# Substitutions in a nanobody against a pentapeptide repeat protein

The surface this nanobody covers lies toward the C-terminus of a pentapeptide repeat-containing protein from Cyanophyceae, where short strands and loops present a mixture of hydrophobic and charged side chains. The target sequence may be a single domain of that protein. All structures and binding outcomes here are computed, not measured.

Target: MTAEELLKRYAAGERDFSGVDLEGVDLSGADLSGANLSRANLLAADLSGANLSRVNFTYAKLSLAKFIGATLEDANVAETSVVGTSFENANLRGVSGSFGHAHGCFFHNTIGRSGEIFVGPDSIEG

Starting nanobody: QVQLVESGGGPVEAGGSLRLSCAASGRTSSLKNMAWFRQAPGKEREFLSVLNLRSGMRSIADSVKGRFTMSRDPAKITVYLQMNGLKPEDTAVYYCAANSKDDILDLPSPEEYDDWGQGTQVTVSS

Computed backbone of the complex, before any changes:
């Protein structure tokens, strides 16, 4: 599915995009709040600056994706794959679930689940 | 099997500074995170900061960002909390905690910690 098609369907009121293939798509700045993207393939997608509040990402493939400056407030991230994923300047306040497989993520000035601020190295290995 | 010993508490005037230390001993090879919490009378334990011992990644509660800084001594399993600009509202027992958890999103929760120190009292006078 292209970013243009996704956004057209979202604007028409559609919210269920479970399992869609969005690998490498440019969704930067998009408003997808409340969407169901469970099991979606977002490998290497650009979601920088997007409004992803309350999005269901359960079981999604988020590896190599960019969430730079995105808001994911109250999103569900349970069982996501986040290898090499950037959350720089992202807002993860209130996210539910735990990353299923995480390696090499970038957390710089990221707001965590409880409102804490990540202030360290960009990697979370180990 | 891990012992945590806090030190450096005491009375201090408003606007002053203190540096807390927490030394870990015993079966420390499995530890992944060390954290600082505090508890004022009649309140629940409040997360302040956590440091991942392997990566050096840190997060800090928004309420103390800019005033409190967590660091470590790489030669010993000892973490510090530098507290500047202290206010009467910072009066509490300060606790060191440690765990072997991988999930970074839950580290602000006291329930994620297996090992706790006895605490050190900080009293900030007006």
């Amino acid at each position: 599915m292209t970013a243009e098609e996704l956004l057209k369907r979202y604007a028409a009121g559609e919210r269920d995009f479970s399992g869609v293939d969005l690998e490498g798509v440019d969704l930067s700045g998009a408003d997808l709040s409340g969407a169901n993207l469970s099991r979606a393939n977002l490998l290497a997608a650009d979601l920088s600056g997007a409004n992803l509040s309350r999005v269901n990402f359960t079981y999604a493939k988020l590896s190599l994706a960019k969430f730079i400056g995105a808001t994911l407030e109250d999103a569900n991230v349970a069982e996501t794959s986040v290898v090499g994923t950037s959350f720089e300047n992202a807002n993860l306040r209130g996210v539910s679930g735990s990353f299923g497989h995480a390696h090499g993520c970038f957390f710089h000035n990221t707001i965590g689940r409880s409102g804490e601020i990540f202030v360290g190295p960009d990697s979370i290995e180990g | 099997q891990v012992q945590l010993v806090e030190s450096g508490g005491g009375p201090v005037e408003a606007g002053g500074s203190l540096r807390l230390s927490c030394a870990a001993s015993g079966r420390t090879s499995s530890l992944k995170n060390m954290a600082w919490f505090r508890q004022a009378p009649g309140k629940e334990r409040e997360f302040l900061s956590v440091l991942n011992l392997r990566s050096g990644m840190r997060s800090i509660a928004d309420s103390v960002k800019g005033r409190f800084t967590m660091s470590r001594d790489p030669a010993k399993i000892t973490v510090y909390l530098q507290m500047n600009g202290l206010k009467p509202e910072d009066t509490a027992v300060y606790y060191c905690a440690a765990n072997s958890k991988d999930d970074i999103l839950d580290l602000p929760s006291p329930e994620e910690y297996d090992d706790w120190g006895q605490g050190t009292q900080v009293t900030v006078s007006s």

Numbering is sequential along each chain and follows no antibody scheme. Initially, binder Arg58 in CDR2 and framework Ile60 form backbone hydrogen bonds with target Val119 and Ile117, while CDR3 lies against the neighbouring loops and strands. Each mutant is made from the best design so far, called the reference, and compared with it.

## 1. Binder position 106

Checked in silico, aspartate 106 to tyrosine looks like a binding upgrade. This CDR3 aspartate forms a salt bridge with target Arg113. Tyrosine instead packs against Arg113 and Gly97 and hydrogen-bonds to the Gly97 backbone. Covering the loop with a ring may be worth more than a charge pair competing with water. This mutant becomes the reference.

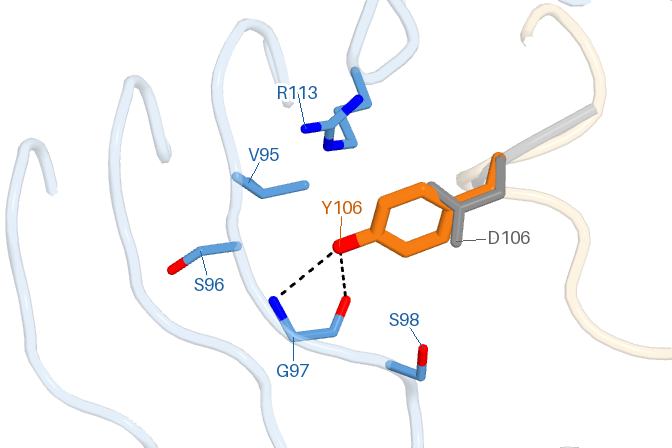
Aspartate 106 to tyrosine near target Gly97 and Arg113, with the old side chain gray, the new one orange and target residues blue. Dashes in these pictures mark polar contacts in a single prediction; some don't hold up in repeat predictions, and the text doesn't count them.

## 2. Binder positions 59, 101 and 108

With serine 59 to isoleucine, lysine 101 to arginine and proline 108 to tyrosine, predicted binding improves. In CDR2, Ile59 offers target Glu116 and Phe118 more hydrophobic surface than serine does. In CDR3, Tyr108 keeps proline's contacts with target Ser114 and Glu116 and adds packing and a hydrogen bond to Arg113. Neither residue at 101 touches the target consistently. Individual contributions are unresolved, and all three substitutions enter the reference.

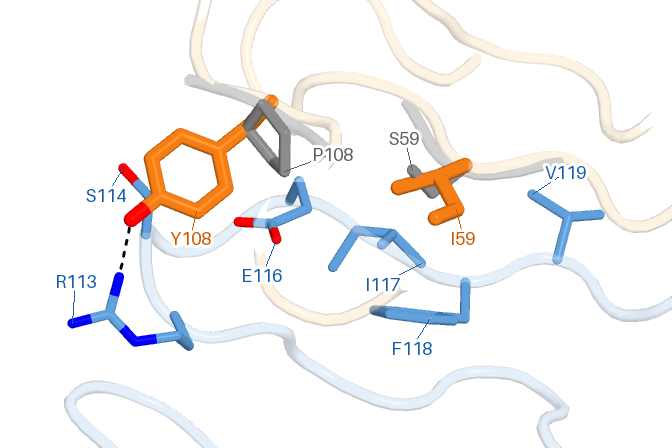
Proline 108 to tyrosine and serine 59 to isoleucine, with target Arg113, Glu116 and Phe118.

## 3. Binder position 105

Leucine 105 to valine reads as a large loss in predicted affinity. The CDR3 leucine rests against target Val95, Phe99 and Arg113, whereas the mutant cannot be placed reliably on the target. Valine is also hydrophobic, but it is shorter and branches nearer the backbone, suggesting that shape matters here. Leucine stays.

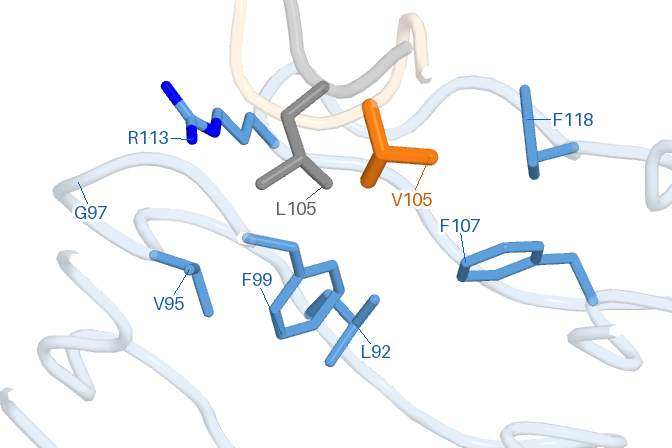
Leucine 105 to valine, with target Val95, Phe99 and Arg113.

## 4. Binder positions 59, 106 and 108

Modelled together, isoleucine 59 to serine, tyrosine 106 to aspartate and tyrosine 108 to phenylalanine look like a severe downgrade. No dependable binding geometry emerges. The substitutions remove hydrophobic bulk beside target Phe118, the ring over Gly97 and a hydroxyl that can bond to Arg113. Any of these could contribute, and none is kept.

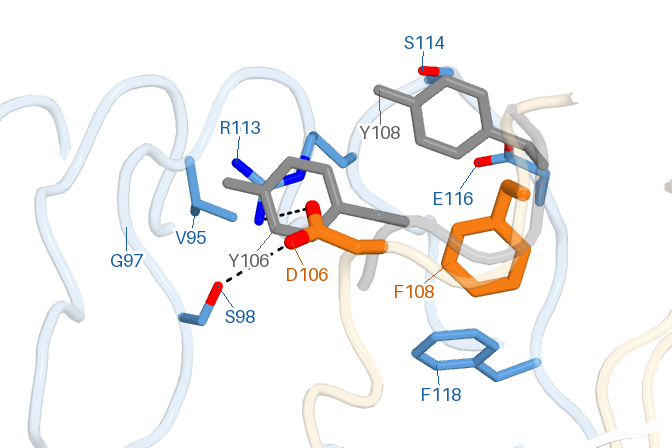
Tyrosine 106 to aspartate and tyrosine 108 to phenylalanine, with target Gly97, Arg113 and Glu116.

## 5. Binder positions 104, 105 and 108

For isoleucine 104 to serine, leucine 105 to tryptophan and tyrosine 108 to arginine, predicted binding is greatly weakened. The mutant's placement is uncertain, so explanations are tentative. Serine offers little to target Phe107 and Phe118, which CDR3's Ile104 covers. Tryptophan may crowd the leucine site, and arginine brings positive charge near target Arg113. The reference stands.

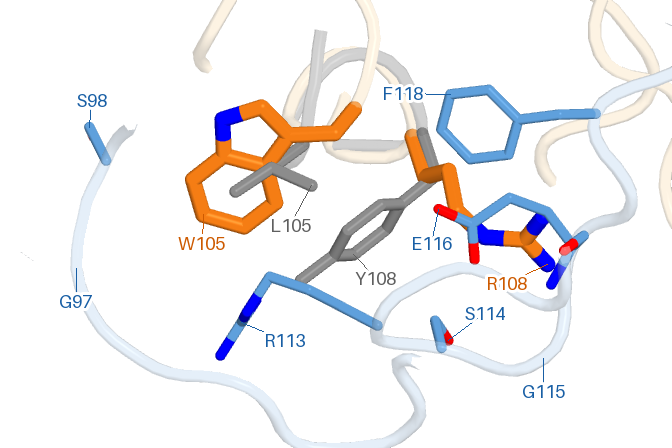
Leucine 105 to tryptophan and tyrosine 108 to arginine, laid onto the earlier design's pose beside target Arg113, Glu116 and Phe118.

## 6. Binder positions 57, 104 and 105

Methionine 57 to isoleucine, isoleucine 104 to tyrosine and leucine 105 to histidine probably cost a great deal of affinity in the model. In the reference, Met57 of CDR2 joins Ile104 on target Phe107 and Phe118, and Leu105 meets Val95 and Phe99. The mutant yields no trustworthy complex. Reshaping this hydrophobic cluster while adding polar groups plausibly spoils its fit, and the set is dropped.

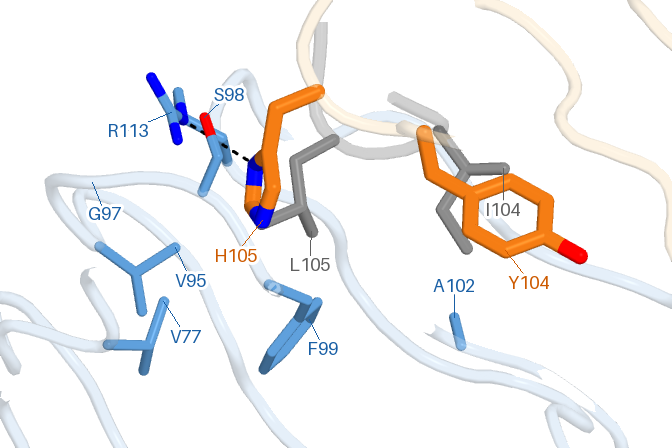
Leucine 105 to histidine and isoleucine 104 to tyrosine, with target Val95, Phe99 and Arg113.

## 7. Binder positions 59, 103 and 108

In silico, isoleucine 59 to asparagine, aspartate 103 to asparagine and tyrosine 108 to histidine amount to a major downgrade. Asn59 still meets target Glu116 and Phe118, though with a polar amide. In CDR3, Asn103 preserves aspartate's hydrogen bond to target Ser98. His108 bonds to Glu116 in place of Arg113. These modest shifts do not readily explain so large a drop. The reference is retained.

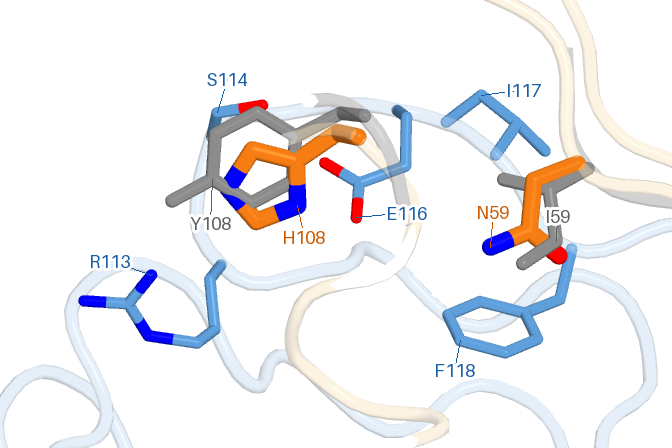
Tyrosine 108 to histidine and isoleucine 59 to asparagine, with target Arg113, Glu116 and Phe118.

## 8. Binder position 56

With glycine 56 to leucine, predicted binding is essentially unchanged. Both residues only graze target Gly120 and Pro121 from CDR2, so the added side chain apparently finds little to grip in this setting. The reference keeps glycine.

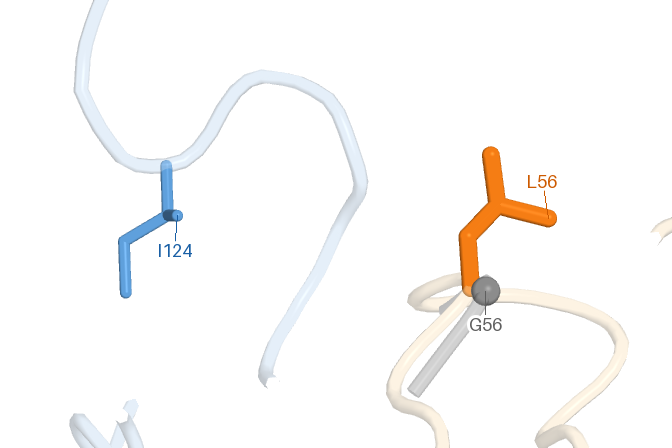
Glycine 56 to leucine, with target Ile124.

## 9. Binder position 106

Tyrosine 106 to aspartate reads as a probable loss in computed affinity. The salt bridge to target Arg113 returns, but the Gly97 contacts disappear. Binder Tyr108 also loses its hydrogen bond to Arg113, and Leu105 its contact with Val95. Tyr106, which is retained, may therefore help position its neighbours.

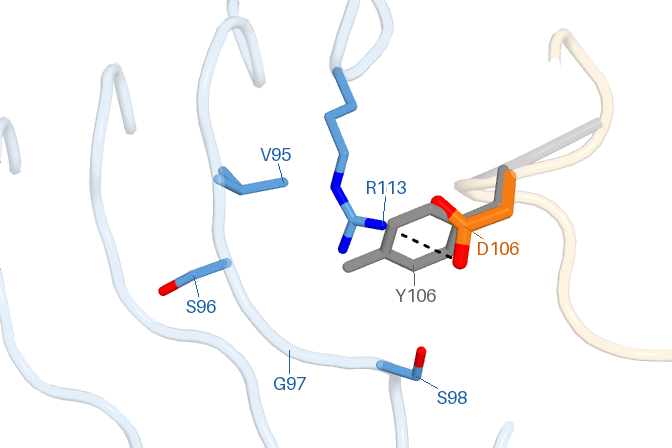
Tyrosine 106 to aspartate, with target Val95, Gly97 and Arg113.

## 10. Binder positions 56, 105 and 106

Checked computationally, glycine 56 to serine, leucine 105 to phenylalanine and tyrosine 106 to aspartate look like a steep downgrade. Ser56 makes no lasting contact, and Asp106 again trades Gly97 for the salt bridge. Phe105 keeps leucine's partners and also reaches target Val77, Leu92 and Ser98, so wider contact does not guarantee a better design. The drop exceeds that of mutant 9, implicating Phe105, Ser56 or both. None is kept.

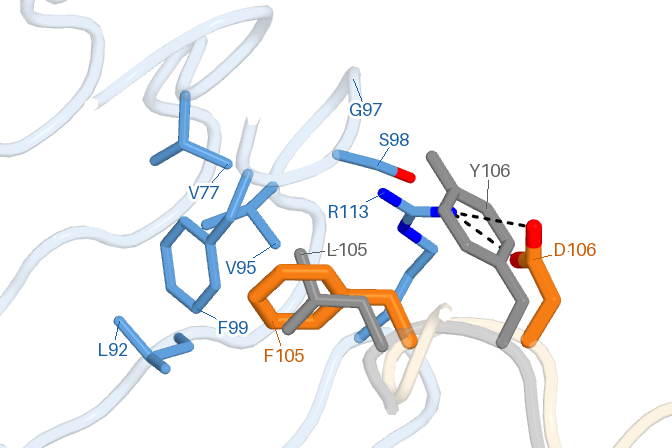
Leucine 105 to phenylalanine and tyrosine 106 to aspartate, with target Val77, Leu92, Phe99 and Arg113.

## 11. Binder position 55

Serine 55 to phenylalanine weakens predicted binding. This CDR2 serine merely brushes target Pro121, while phenylalanine packs against His103. The new contact does not account for the decline, though the ring may cover polar groups without offering them a hydrogen bond. Serine stays.

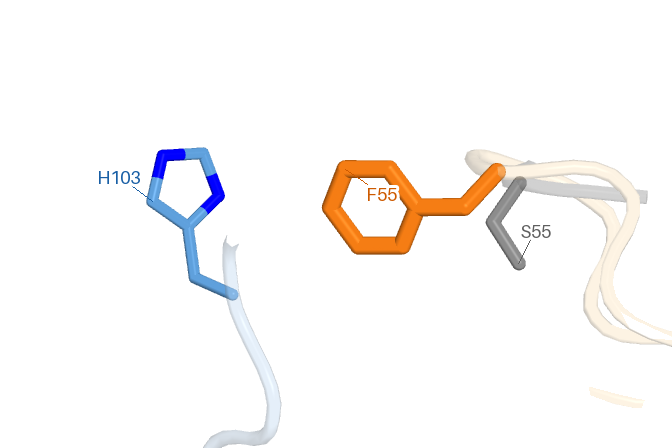
Serine 55 to phenylalanine, with target His103.

## 12. Binder positions 59, 106 and 108

Isoleucine 59 to serine, tyrosine 106 to aspartate and tyrosine 108 to proline are expected to lower affinity. These restore the starting residues: Ser59 still touches target Glu116 and Phe118, Asp106 leaves Gly97, and Pro108 lacks tyrosine's hold on Arg113. Mutant 4 differs only in having Phe108 and fares worse, so a ring alone appears insufficient there. The reference stands.

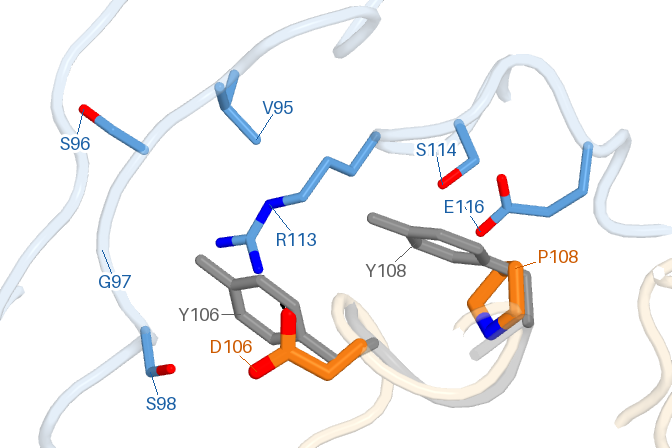
Tyrosine 106 to aspartate and tyrosine 108 to proline, with target Gly97, Arg113 and Glu116.

## 13. Binder position 58

In silico, arginine 58 to alanine looks like a large downgrade. The backbone hydrogen bond to target Val119 survives, and the only loss is binder Leu105's packing against Arg113. The contacts leave the size of the effect unexplained, although arginine might support CDR2 or attract acidic target residues. Arginine is retained.

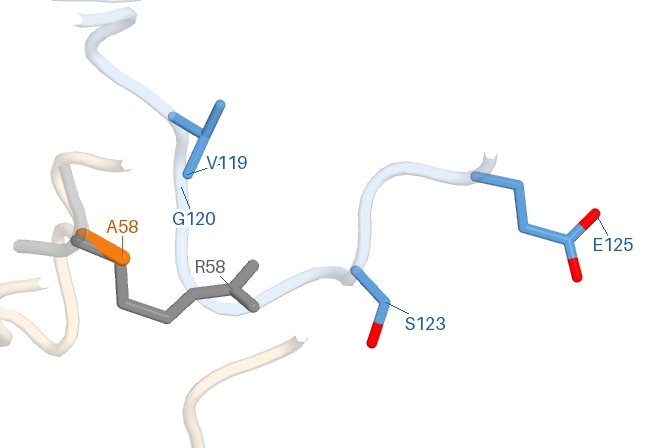
Arginine 58 to alanine, with target Val119, Ser123 and Glu125.

## 14. Binder positions 55, 56 and 58

With serine 55 to threonine, glycine 56 to valine and arginine 58 to lysine, predicted binding falls sharply. Thr55 and Val56 lose their predecessors' faint contacts around target Pro121, while Lys58 keeps the backbone bond to Val119. Preserving the positive charge is not enough in this combination, but lysine cannot be singled out. The set is discarded.

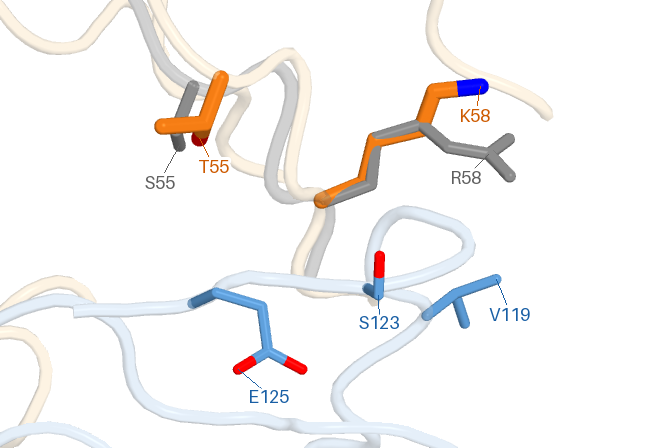
Arginine 58 to lysine and serine 55 to threonine, with target Val119, Ser123 and Glu125.

## 15. Binder position 104

Isoleucine 104 to glutamate reads as a heavy loss in computed affinity. Isoleucine lies against target Phe107 and Phe118, and without it the model finds no convincing arrangement. Burying a carboxylate against these rings would be costly, a likely reason for the result. Isoleucine stays.

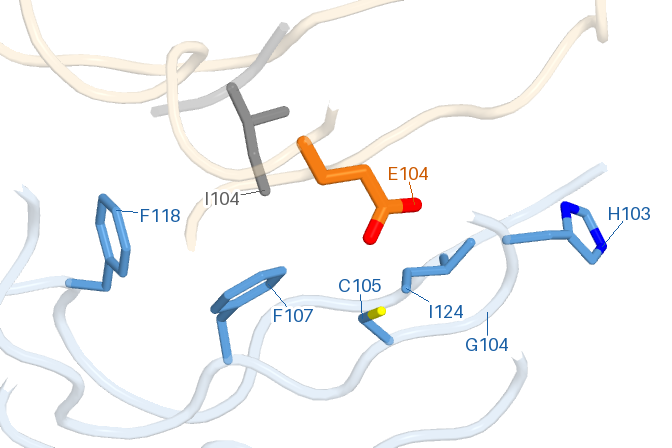
Isoleucine 104 to glutamate, with target Phe107, Phe118 and Ile124.

## 16. Binder positions 51, 55 and 56

Modelled together, leucine 51 to tyrosine, serine 55 to glutamate and glycine 56 to leucine look like an upgrade. These CDR2 positions previously make little or no contact. Tyr51 now hydrogen-bonds to target Asp122, and Glu55 to target His103 and the Gly104 backbone. Leu56 packs against Ile124 and pairs its backbone with that of Asp122, which also gains a salt bridge from binder Arg58. Since Leu56 alone is neutral, the gain seems to require at least one of its companions. All three enter the reference.

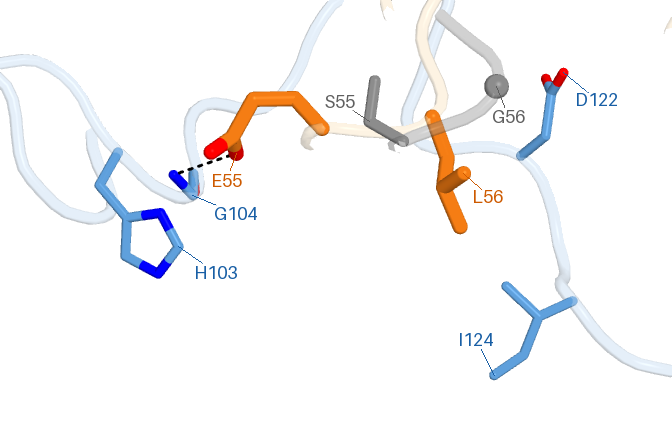
Serine 55 to glutamate and glycine 56 to leucine, with target His103, Gly104, Asp122 and Ile124.

## 17. Binder positions 55, 103 and 108

For glutamate 55 to tyrosine, aspartate 103 to alanine and tyrosine 108 to leucine, predicted binding is much weakened. Tyr55 still packs against target His103 but exchanges glutamate's hydrogen bonds for one to the Ala102 backbone. Ala103 cannot make the side-chain bond to target Ser98, and Leu108 keeps Glu116 while losing Arg113 and Ser114. Packing gained elsewhere apparently fails to offset these losses, and the reference is unchanged.

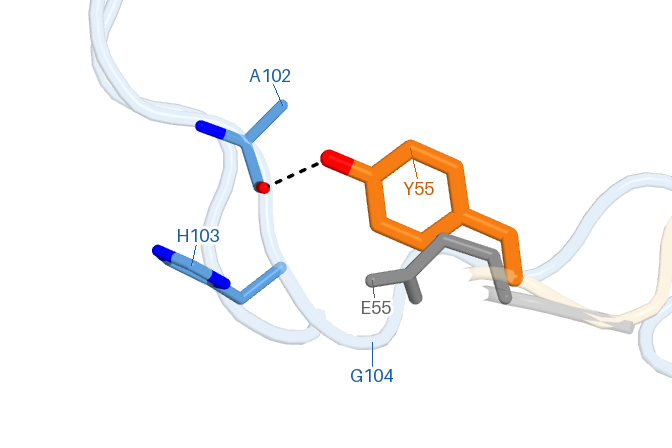
Glutamate 55 to tyrosine, with target Ala102, His103 and Gly104.

## What the predictions favor

Mutant 16 is the best design, with a confidently modelled interface and much stronger predicted binding than the start. It carries Tyr51, Glu55, Leu56, Ile59, Arg101, Tyr106 and Tyr108.

Final nanobody: QVQLVESGGGPVEAGGSLRLSCAASGRTSSLKNMAWFRQAPGKEREFLSVYNLRELMRIIADSVKGRFTMSRDPAKITVYLQMNGLKPEDTAVYYCAANSRDDILYLYSPEEYDDWGQGTQVTVSS

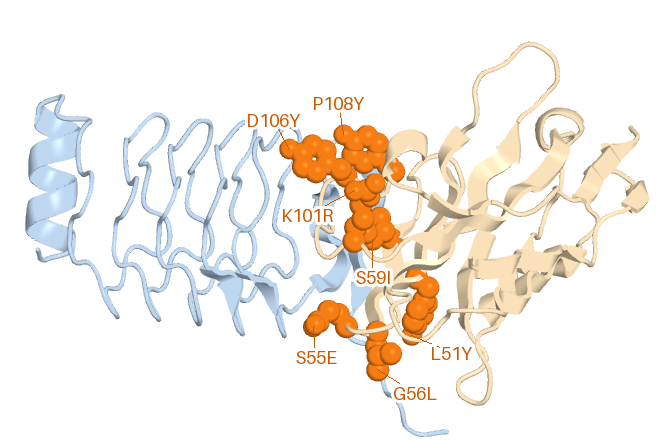
The final complex, with the target pale blue, the binder pale orange and side chains that differ from the start as orange spheres.

The predictions favor a hydrophobic centre, with binder Met57, Ile59, Ile104 and Leu105 covering target Phe99, Phe107 and Phe118, beside backbone pairing from positions 58 and 60. Around it they favor polar partners: Tyr106 for target Gly97 and Arg113, Tyr108 for Arg113, and Asp103 for Ser98. On the CDR2 side, Tyr51, Leu56 and Arg58 engage target Asp122, while Glu55 meets His103. Support is most direct for binder Arg58, Ile104, Leu105 and Tyr106, each tested by single substitution.

The changes to avoid, by these predictions, are a negative charge at 104, a shorter side chain at 105, truncation of Arg58, phenylalanine at 55, and trading Tyr106 for a salt bridge.